Substitutions in an antibody Fv designed against a MoaD/ThiS family protein

The target was a MoaD/ThiS family protein: MKLVRMKPGHGDQLLAEGDPEVAEEEQALIDAFRRQLDRGMWAAVPTLDAGRHEAVLVRDFAEVPRDAERVIFFPPAAGG

The starting Fv, its heavy chain (HC) and light chain (LC) each numbered sequentially, was: VH: QVQLQESGPGLVKPSETLSLTCTVSGFSVSDSILHWVRQAPGKGLEWLGVIGPRELTYYNTPFTSRLTISVDTSKNQFSLKLSSVTAADTAVYYCARQTYDGISHWGQGTLVTVSS VL: EIVLTQSPDFQSVTPKEKVTITCRASQSVRDYLHWYQQKPDQSPKLLIKHASTLLSGIPSRFSGSGSGTDFTLTINSLEAEDAATYYCQQDYRLPLTFGQGTKLEIK

Computed backbone of the complex, before any changes:
């Protein structure tokens, strides 16, 4: 599983990578996921099948399917 | 300056589709995290859903079968469609923009009445 | 779904008094709890982010506290312009949810 940051006009930036079936790697993925949300980022899991939800927004690592290949992070707008 | 404005029909018949457009200025819809929120008369705020970059969406559970949020990048607009409406869908509808501070920029709201 | 329950639903208050509004979450939201003010016929306005951080331009008489499940909004010396409905909101998990609102009236 890869955690990536969305980069407009460029390839997405790798933030973390690990196998969620390995306890130490899962904990590193959980920690990396939480750090991005704590910085104000939003996260999504792309879906493989076409449907009403082609990607699912998530706010907890527990909501990420264990077989997901990637989680994509993107920033909100700068505040006024 | 950042502005959002809701527009659409103020009256919709039961069983039809409620369709609203949010026209924005001061930012691009394609790079934004944007919400729809509604408020029935005399009631509280109800979050409907969100759209993000690459048209990533999430819809509140009661609306997952009836709600569609989409963007039109060429017009710098995003829209809400709510199908099969009833009187329970009568509300003021707000479009709003997410920032690092939270849901910070709101439209003025538009009243939609569902009535025969 | 995380349910936010505010207390009280309604409060009639005298100017210059201290007002306390509570918000209880059905499960922990850590500090992902935000407060909004909505005056009559106006859009909601974000007052406080992350339980206790006042937004720029918000009067210092407003403060917030709490974490986890129990949160408080305090107005230390109520002014007439503070008559509004106040909402807590969480973004710890989707769907985003609001409390049912607390309406403050003067007198």
């Amino acid at each position: 599983m890869k955690l990536v940051r969305m980069k407009p006009g460029h390839g997405d930036q790798l933030l973390a990578e690990g196998d969620p079936e390995v306890a130490e790697e899962e904990q590193a993925l959980i920690d990396a996921f939480r750090r991005q949300l704590d910085r104000g980022m939003w996260a999504a899991v792309p879906t493989l099948d076409a449907g009403r939800h082609e990607a699912v927004l998530v706010r907890d690592f527990a909501e990420v399917p264990r077989d997901a290949e990637r989680v994509i992070f993107f920033p909100p707008a700068a505040g006024g | 300056q950042v502005q959002l404005q809701e527009s659409g029909p103020g009256l919709v018949k039961p069983s039809e589709t409620l369709s609203l457009t949010c026209t924005v200025s001061g930012f691009s819809v394609s790079d934004s995290i944007l919400h729809w929120v509604r408020q029935a008369p005399g009631k509280g705020l109800e979050w409907l859903g969100v759209i993000g970059p690459r048209e990533l969406t999430y819809y509140n559970t009661p609306f997952t079968s009836r709600l569609t949020i989409s963007v039109d990048t060429s017009k710098n607009q995003f829209s809400l469609k709510l199908s099969s409406v009833t009187a329970a869908d009568t509300a003021v509808y707000y479009c709003a923009r997410q920032t690092y501070d939270g849901i910070s920029h709101w439209g003025q709201g538009t009243l939609v009445t569902v009535s025969s | 779904e995380i349910v936010l329950t505010q207390s009280p639903d309604f409060q009639s208050v005298t100017p210059k008094e201290k007002v306390t509004i509570t918000c209880r979450a059905s499960q922990s939201v850590r500090d992902y709890l935000h407060w909004y003010q909505q005056k009559p016929d106006q859009s909601p306005k974000l007052l406080i982010k992350h339980a206790s951080t006042l937004l720029s331009g918000i009067p210092s008489r407003f403060s917030g506290s709490g974490s986890g499940t129990d949160f408080t909004l305090t107005i230390n010396s109520l002014e007439a312009e503070d008559a509004a409905t106040y909402y807590c909101q969480q973004d710890y998990r989707l769907p985003l949810t609001f409390g049912q609102g607390t309406k403050l009236e003067i007198k």

All structures and binding outcomes described here were predicted by computation, and none was measured.

As a result of LC D91→L in CDR-L3, much of the predicted affinity was lost. The aspartate's backbone had hydrogen-bonded to target R59, and the mutant could not be placed reliably on the target. Since leucine has the same backbone, an acidic side chain near that arginine probably mattered too. The starting design remained the current lead.

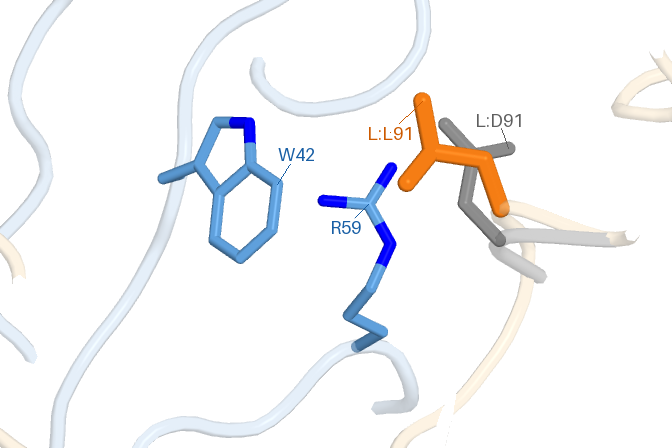
LC D91→L is laid onto the earlier pose, with the old side chain gray, the new one orange and target W42 and R59 blue. Throughout, dashed lines are the polar contacts of just the one model drawn; some don't hold up in repeat predictions, and the text doesn't count them.

When HC T99→L was introduced in CDR-H3, the predicted verdict for binding was severe impairment. Threonine had rested against target A77, A78 and G79, whereas leucine yielded no dependable complex. These small loop residues may have offered no pocket for a larger side chain.

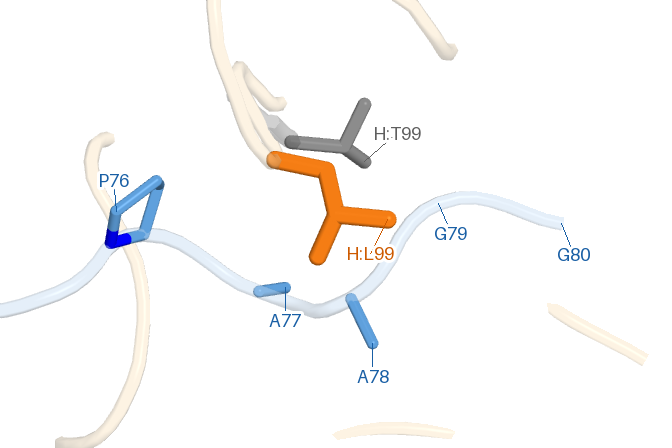
HC T99→L is laid onto the earlier pose beside target P76 through G80.

Predicted affinity after HC Y100→W in CDR-H3 was improved. Tyrosine had touched target G40, P76, A77 and A78, with a main-chain hydrogen bond to A77. Tryptophan kept target G40 and P76 and exchanged the rest for R39, M41, P75 and G80. Its broader ring plausibly spanned the two loops better in this pose, although HC R54 lost its salt bridge to target D12. This mutant became the current lead.

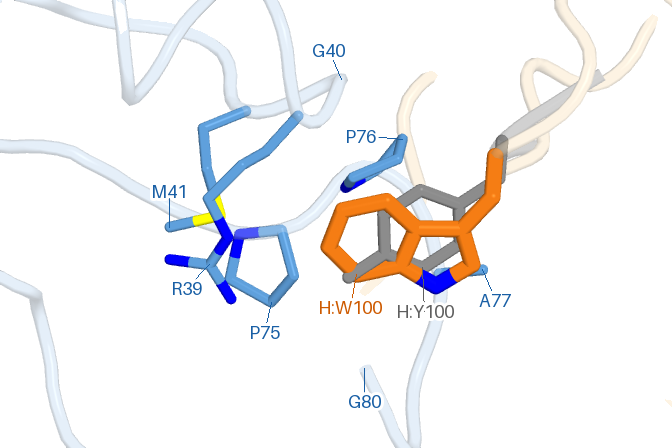
HC Y100→W is shown with target R39, G40, M41, P75, P76, A77 and G80.

The takeaway for LC Y32→Q in CDR-L1 was that modelled binding deteriorated sharply. Tyrosine had leaned on target L37 and hydrogen-bonded to the side chain and backbone of D38. The mutant found no convincing placement, perhaps because glutamine offers hydrogen bonds without the ring's reach or packing surface.

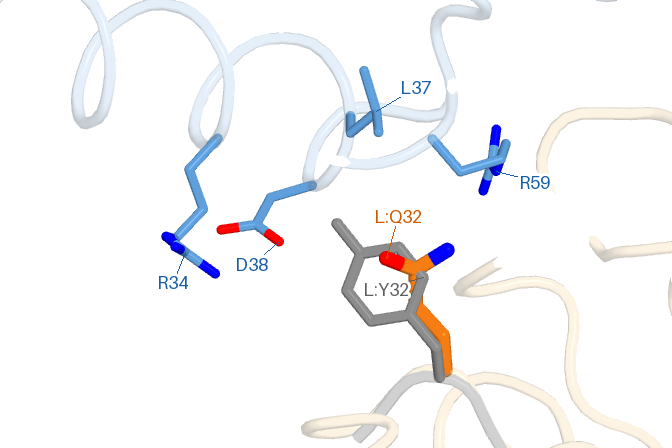
LC Y32→Q is laid onto the earlier pose near target R34, L37, D38 and R59.

As a result of HC I33→V, HC P53→A and LC R93→Y, computed affinity fell steeply. The isoleucine had covered target W42, F74 and P76, the proline had met M6 and F74, and the arginine had paired with D60. No reliable complex emerged. Trimming nonpolar side chains and removing a salt bridge could each have contributed.

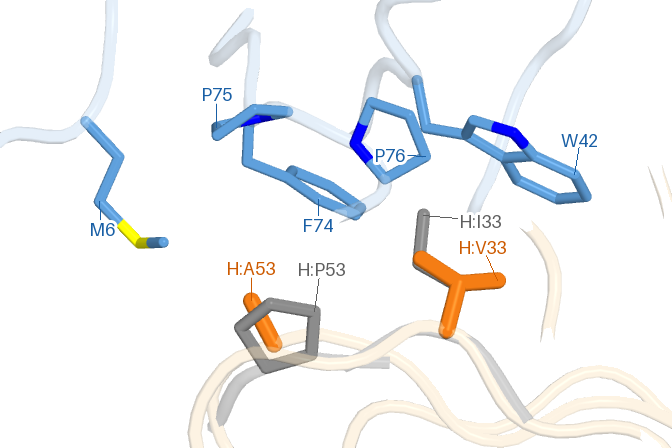
HC I33→V and HC P53→A are laid onto the earlier pose with target M6, W42, F74, P75 and P76.

With HC P53→Y, HC R54→Y and LC L55→V introduced, the verdict for modelled binding was impairment. The new CDR-H2 tyrosines kept the old contacts, HC Y53 adding target P75 and HC Y54 adding I72 and a hydrogen bond to D12. LC position 55 made no lasting contact in either form. The pose shifted, however, and HC H35 and V50 left target W42, a loss that may have offset the local gains.

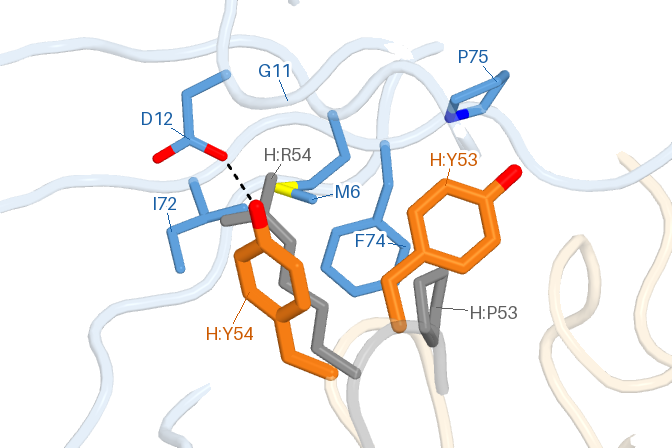
HC P53→Y and HC R54→Y appear with target M6, D12, I72, F74 and P75, the old binder laid onto the new pose.

Expected affinity after HC G52→I, HC Q98→N and LC L96→F was improved. Neither the CDR-H2 glycine nor the CDR-L3 leucine had engaged the target consistently. Now isoleucine reached target F74 and phenylalanine lay against W42 and L57, while the shorter asparagine in CDR-H3 kept W42 and released P76. The pose shifted, restoring the salt bridge from HC R54 to target D12. Fuller coverage of the hydrophobic surface was a likely cause, though no single substitution could be credited. All three passed into the current lead.

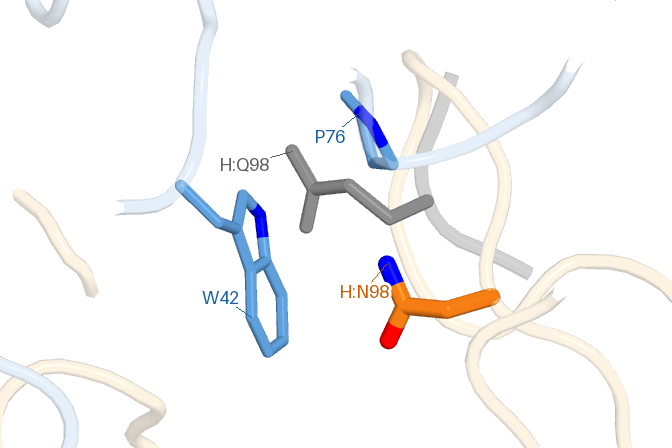
HC Q98→N is shown with target W42 and P76.

For HC L56→F, LC Y32→R and LC D91→G, the takeaway was that predicted binding deteriorated greatly. In the current lead, the leucine touched target E54 and A55, the tyrosine lay against R59, and the aspartate held R59 by a salt bridge and a backbone hydrogen bond. The mutant had no trustworthy placement. Removing an acid and adding a base beside target R59 was plausibly unfavorable, but the bulkier phenylalanine could also have interfered.

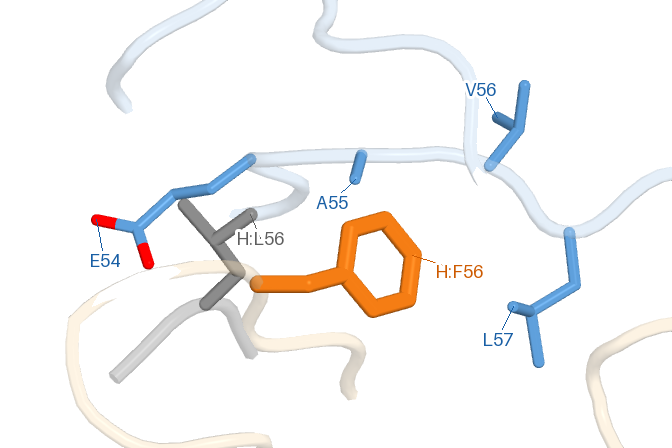
HC L56→F is laid onto the earlier pose beside target E54, A55, V56 and L57.

As a result of LC L94→T in CDR-L3, predicted affinity was gained. Leucine had simply rested on target V56 and L57. Threonine still touched L57 and also hydrogen-bonded to its backbone through both main chain and hydroxyl, while HC T57 gained a main-chain bond to target A55. This strand evidently offered polar backbone groups that a hydrocarbon side chain could not satisfy. The mutant became the current lead.

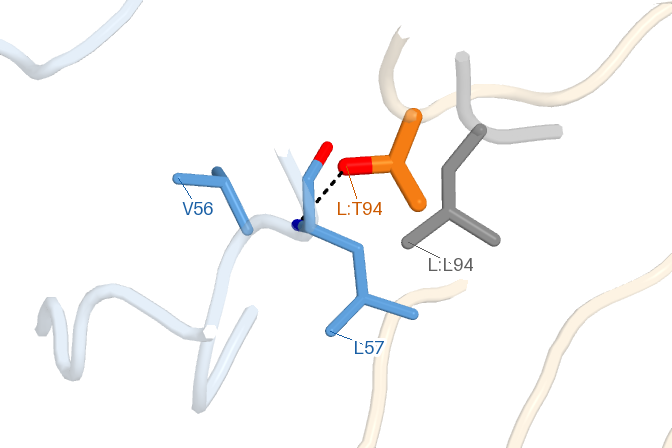
LC L94→T is shown with target V56 and L57.

When HC N98→K, HC W100→T and LC F96→V were introduced, the computed verdict was severely impaired binding. Lysine kept target W42 and added P76, threonine left G40 for A77 through G79, and valine kept W42 but lost L57. The salt bridge from LC R30 to target D60 and the main-chain bond from LC Y92 to target R59 also disappeared. A loosened light chain may have been the cost, though the substitutions were not separated.

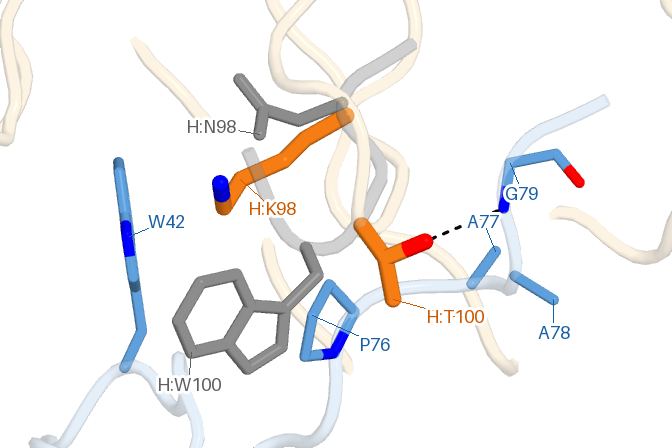
HC W100→T and HC N98→K appear with target W42 and P76 through G79, the old binder laid onto the new pose.

Modelled affinity after HC L56→K in CDR-H2 was greatly reduced. Leucine had sat against target A55, whereas lysine contacted H53. Main-chain bonds from HC T57 to target A55 and from LC Y92 to target R59 were lost, suggesting that a nonpolar side chain here helped align the binder along the strand.

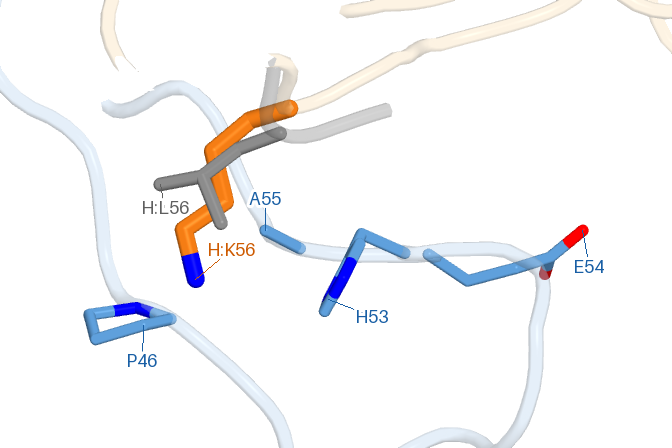
HC L56→K is shown with target P46, H53, E54 and A55.

The takeaway for LC Y32→I was that predicted binding held steady. Isoleucine lay against target R59 as tyrosine had, so nonpolar bulk seemed sufficient in this pose. Glutamine had been tried in an earlier pose, where the tyrosine also bonded to target D38. The current lead kept tyrosine.

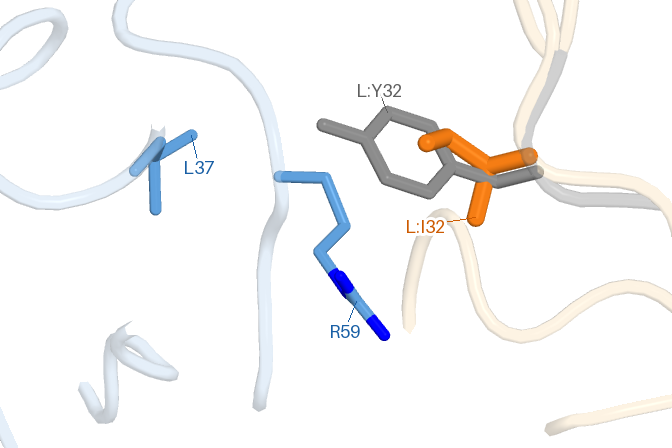
LC Y32→I is shown with target L37 and R59.

As a result of HC W100→E, LC T94→S and LC F96→L, a large part of the expected affinity was lost. Glutamate moved from target G40 and P76 to A77 through G79. Serine only grazed target L57, without threonine's hydrogen bonds, and leucine gave up phenylalanine's hold on W42 and L57. LC Y92 also lost its main-chain bond to target R59, consistent with a broad weakening of the CDR-L3 contacts.

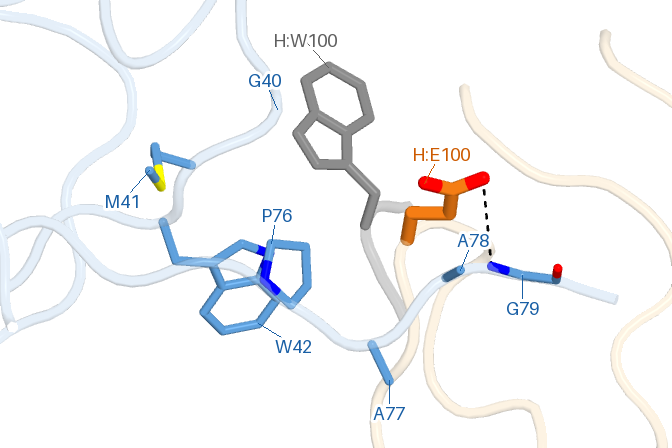
HC W100→E is shown with target G40, M41, W42 and P76 through G79.

When HC W100→E was introduced alone, the predicted verdict for binding was essentially no change. Glutamate retained target P76 and lost G40. The large ring thus appeared dispensable in this pose, and the preceding loss more likely arose from the light-chain substitutions, alone or in combination with glutamate. Tryptophan stayed in the current lead.

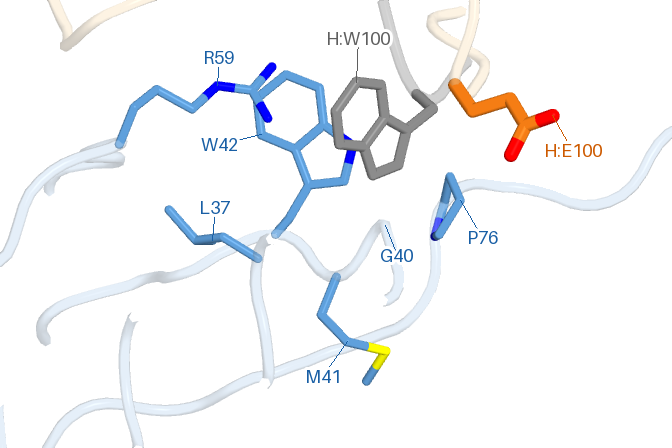
HC W100→E is shown with target L37, G40, M41, W42, R59 and P76.

Computed affinity after HC G26→S in CDR-H1 was about unchanged. Neither residue made a persistent contact with the target. A new hydrogen bond from HC T57 to the backbone of target R52 brought no evident benefit, and the substitution was not retained.

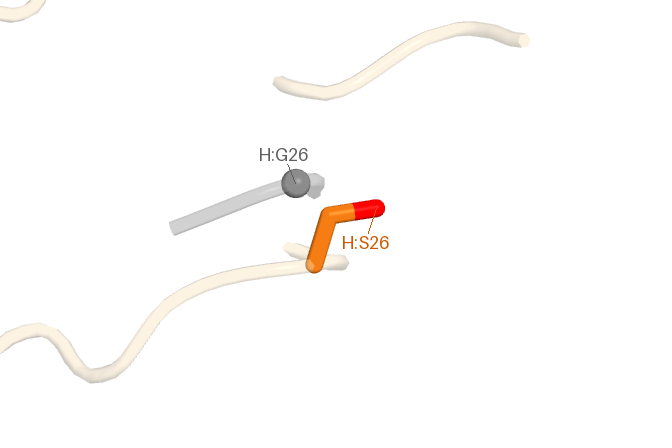
HC G26→S is shown with no target residue near enough to draw.

For HC P53→Y, HC W100→E and LC F96→L, the takeaway was that modelled binding deteriorated. Tyrosine added target P8 and P75, and glutamate bonded to the backbone of A77 and G79. Leucine, however, only brushed target W42 and L57, HC I52 left L57, and HC R54 lost M6 and D12. New loop contacts apparently did not make up for these losses.

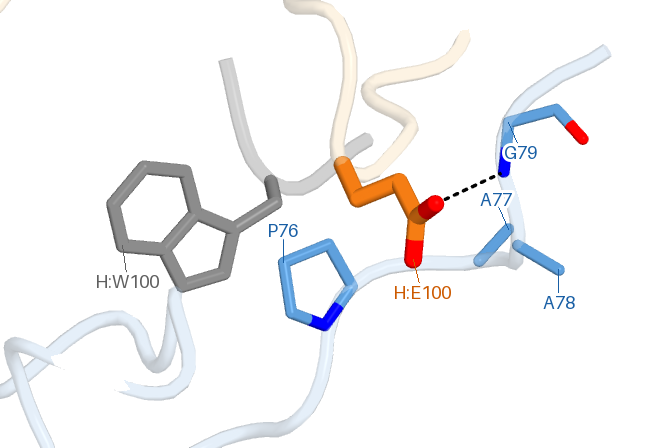
HC W100→E appears with target P76 through G79, the old binder laid onto the new pose.

As a result of HC P53→E, predicted affinity dropped sharply. Proline had fitted against target M6 and F74, while glutamate kept M6 and traded F74 for P8. Neighboring HC R54 lost target M6 and its salt bridge to D12. A carboxylate probably suited this nonpolar patch poorly, and proline's rigidity may also have helped shape CDR-H2.

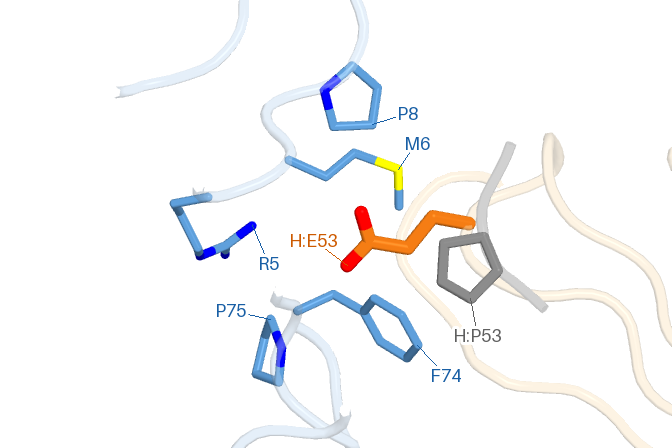
HC P53→E is shown with target R5, M6, P8, F74 and P75.

With HC S32→N, HC I52→L and HC R54→K introduced, the verdict for expected binding was impairment. HC position 32 in CDR-H1 scarcely reached target A77 in either form. Leucine kept target L57 but exchanged F74 for W42, and lysine preserved M6 and the D12 salt bridge while adding I72. LC Y92 and T94 lost their main-chain bonds to target R59 and L57, which may have mattered, but the local contacts did not explain why.

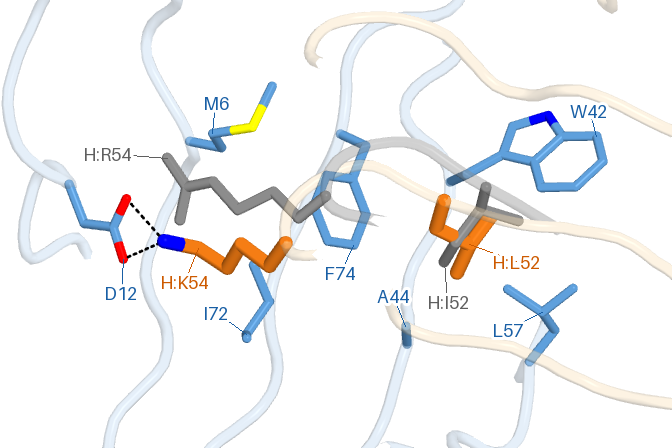
HC R54→K and HC I52→L are shown with target M6, D12, W42, L57, I72 and F74.

The best design overall, predicted to bind far better than the start, carried HC G52→I, Q98→N and Y100→W together with LC L94→T and L96→F: VH: QVQLQESGPGLVKPSETLSLTCTVSGFSVSDSILHWVRQAPGKGLEWLGVIIPRELTYYNTPFTSRLTISVDTSKNQFSLKLSSVTAADTAVYYCARNTWDGISHWGQGTLVTVSS VL: EIVLTQSPDFQSVTPKEKVTITCRASQSVRDYLHWYQQKPDQSPKLLIKHASTLLSGIPSRFSGSGSGTDFTLTINSLEAEDAATYYCQQDYRTPFTFGQGTKLEIK

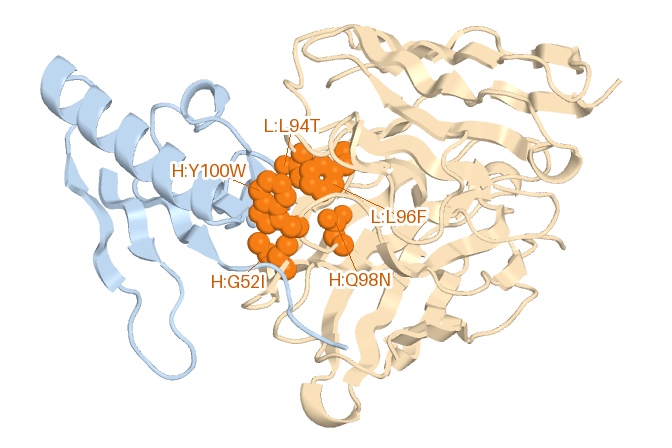
The whole final complex is shown with the target pale blue, the binder pale orange and the side chains that differ from the start as orange spheres.

The predictions favored close, largely nonpolar coverage of target W42, L57, F74 and M6. HC I33, I52 and P53 and LC F96 supplied it, with HC N98 also against W42. Every mutant that shrank LC F96 fared worse, although none changed it alone. Along target A55 through R59, the predictions favored hydrogen bonds to the backbone, made by HC T57 and LC Y92 and T94. Threonine's hydroxyl suited LC position 94, and leucine suited HC position 56.

Around this center, the favored design matched charges, pairing HC R54 with target D12, LC D91 with target R59, LC R30 with target D60 and LC R93 with target E63. In the final pose, HC position 100 accepted tryptophan or glutamate, and LC position 32 tyrosine or isoleucine. The predictions argued against glutamate at HC position 53, lysine at HC position 56, and leucine in place of HC T99 or LC D91. They also disfavored mutants that gained contacts on the target's C-terminal loop while giving up hydrophobic packing or hydrogen bonds along the strand.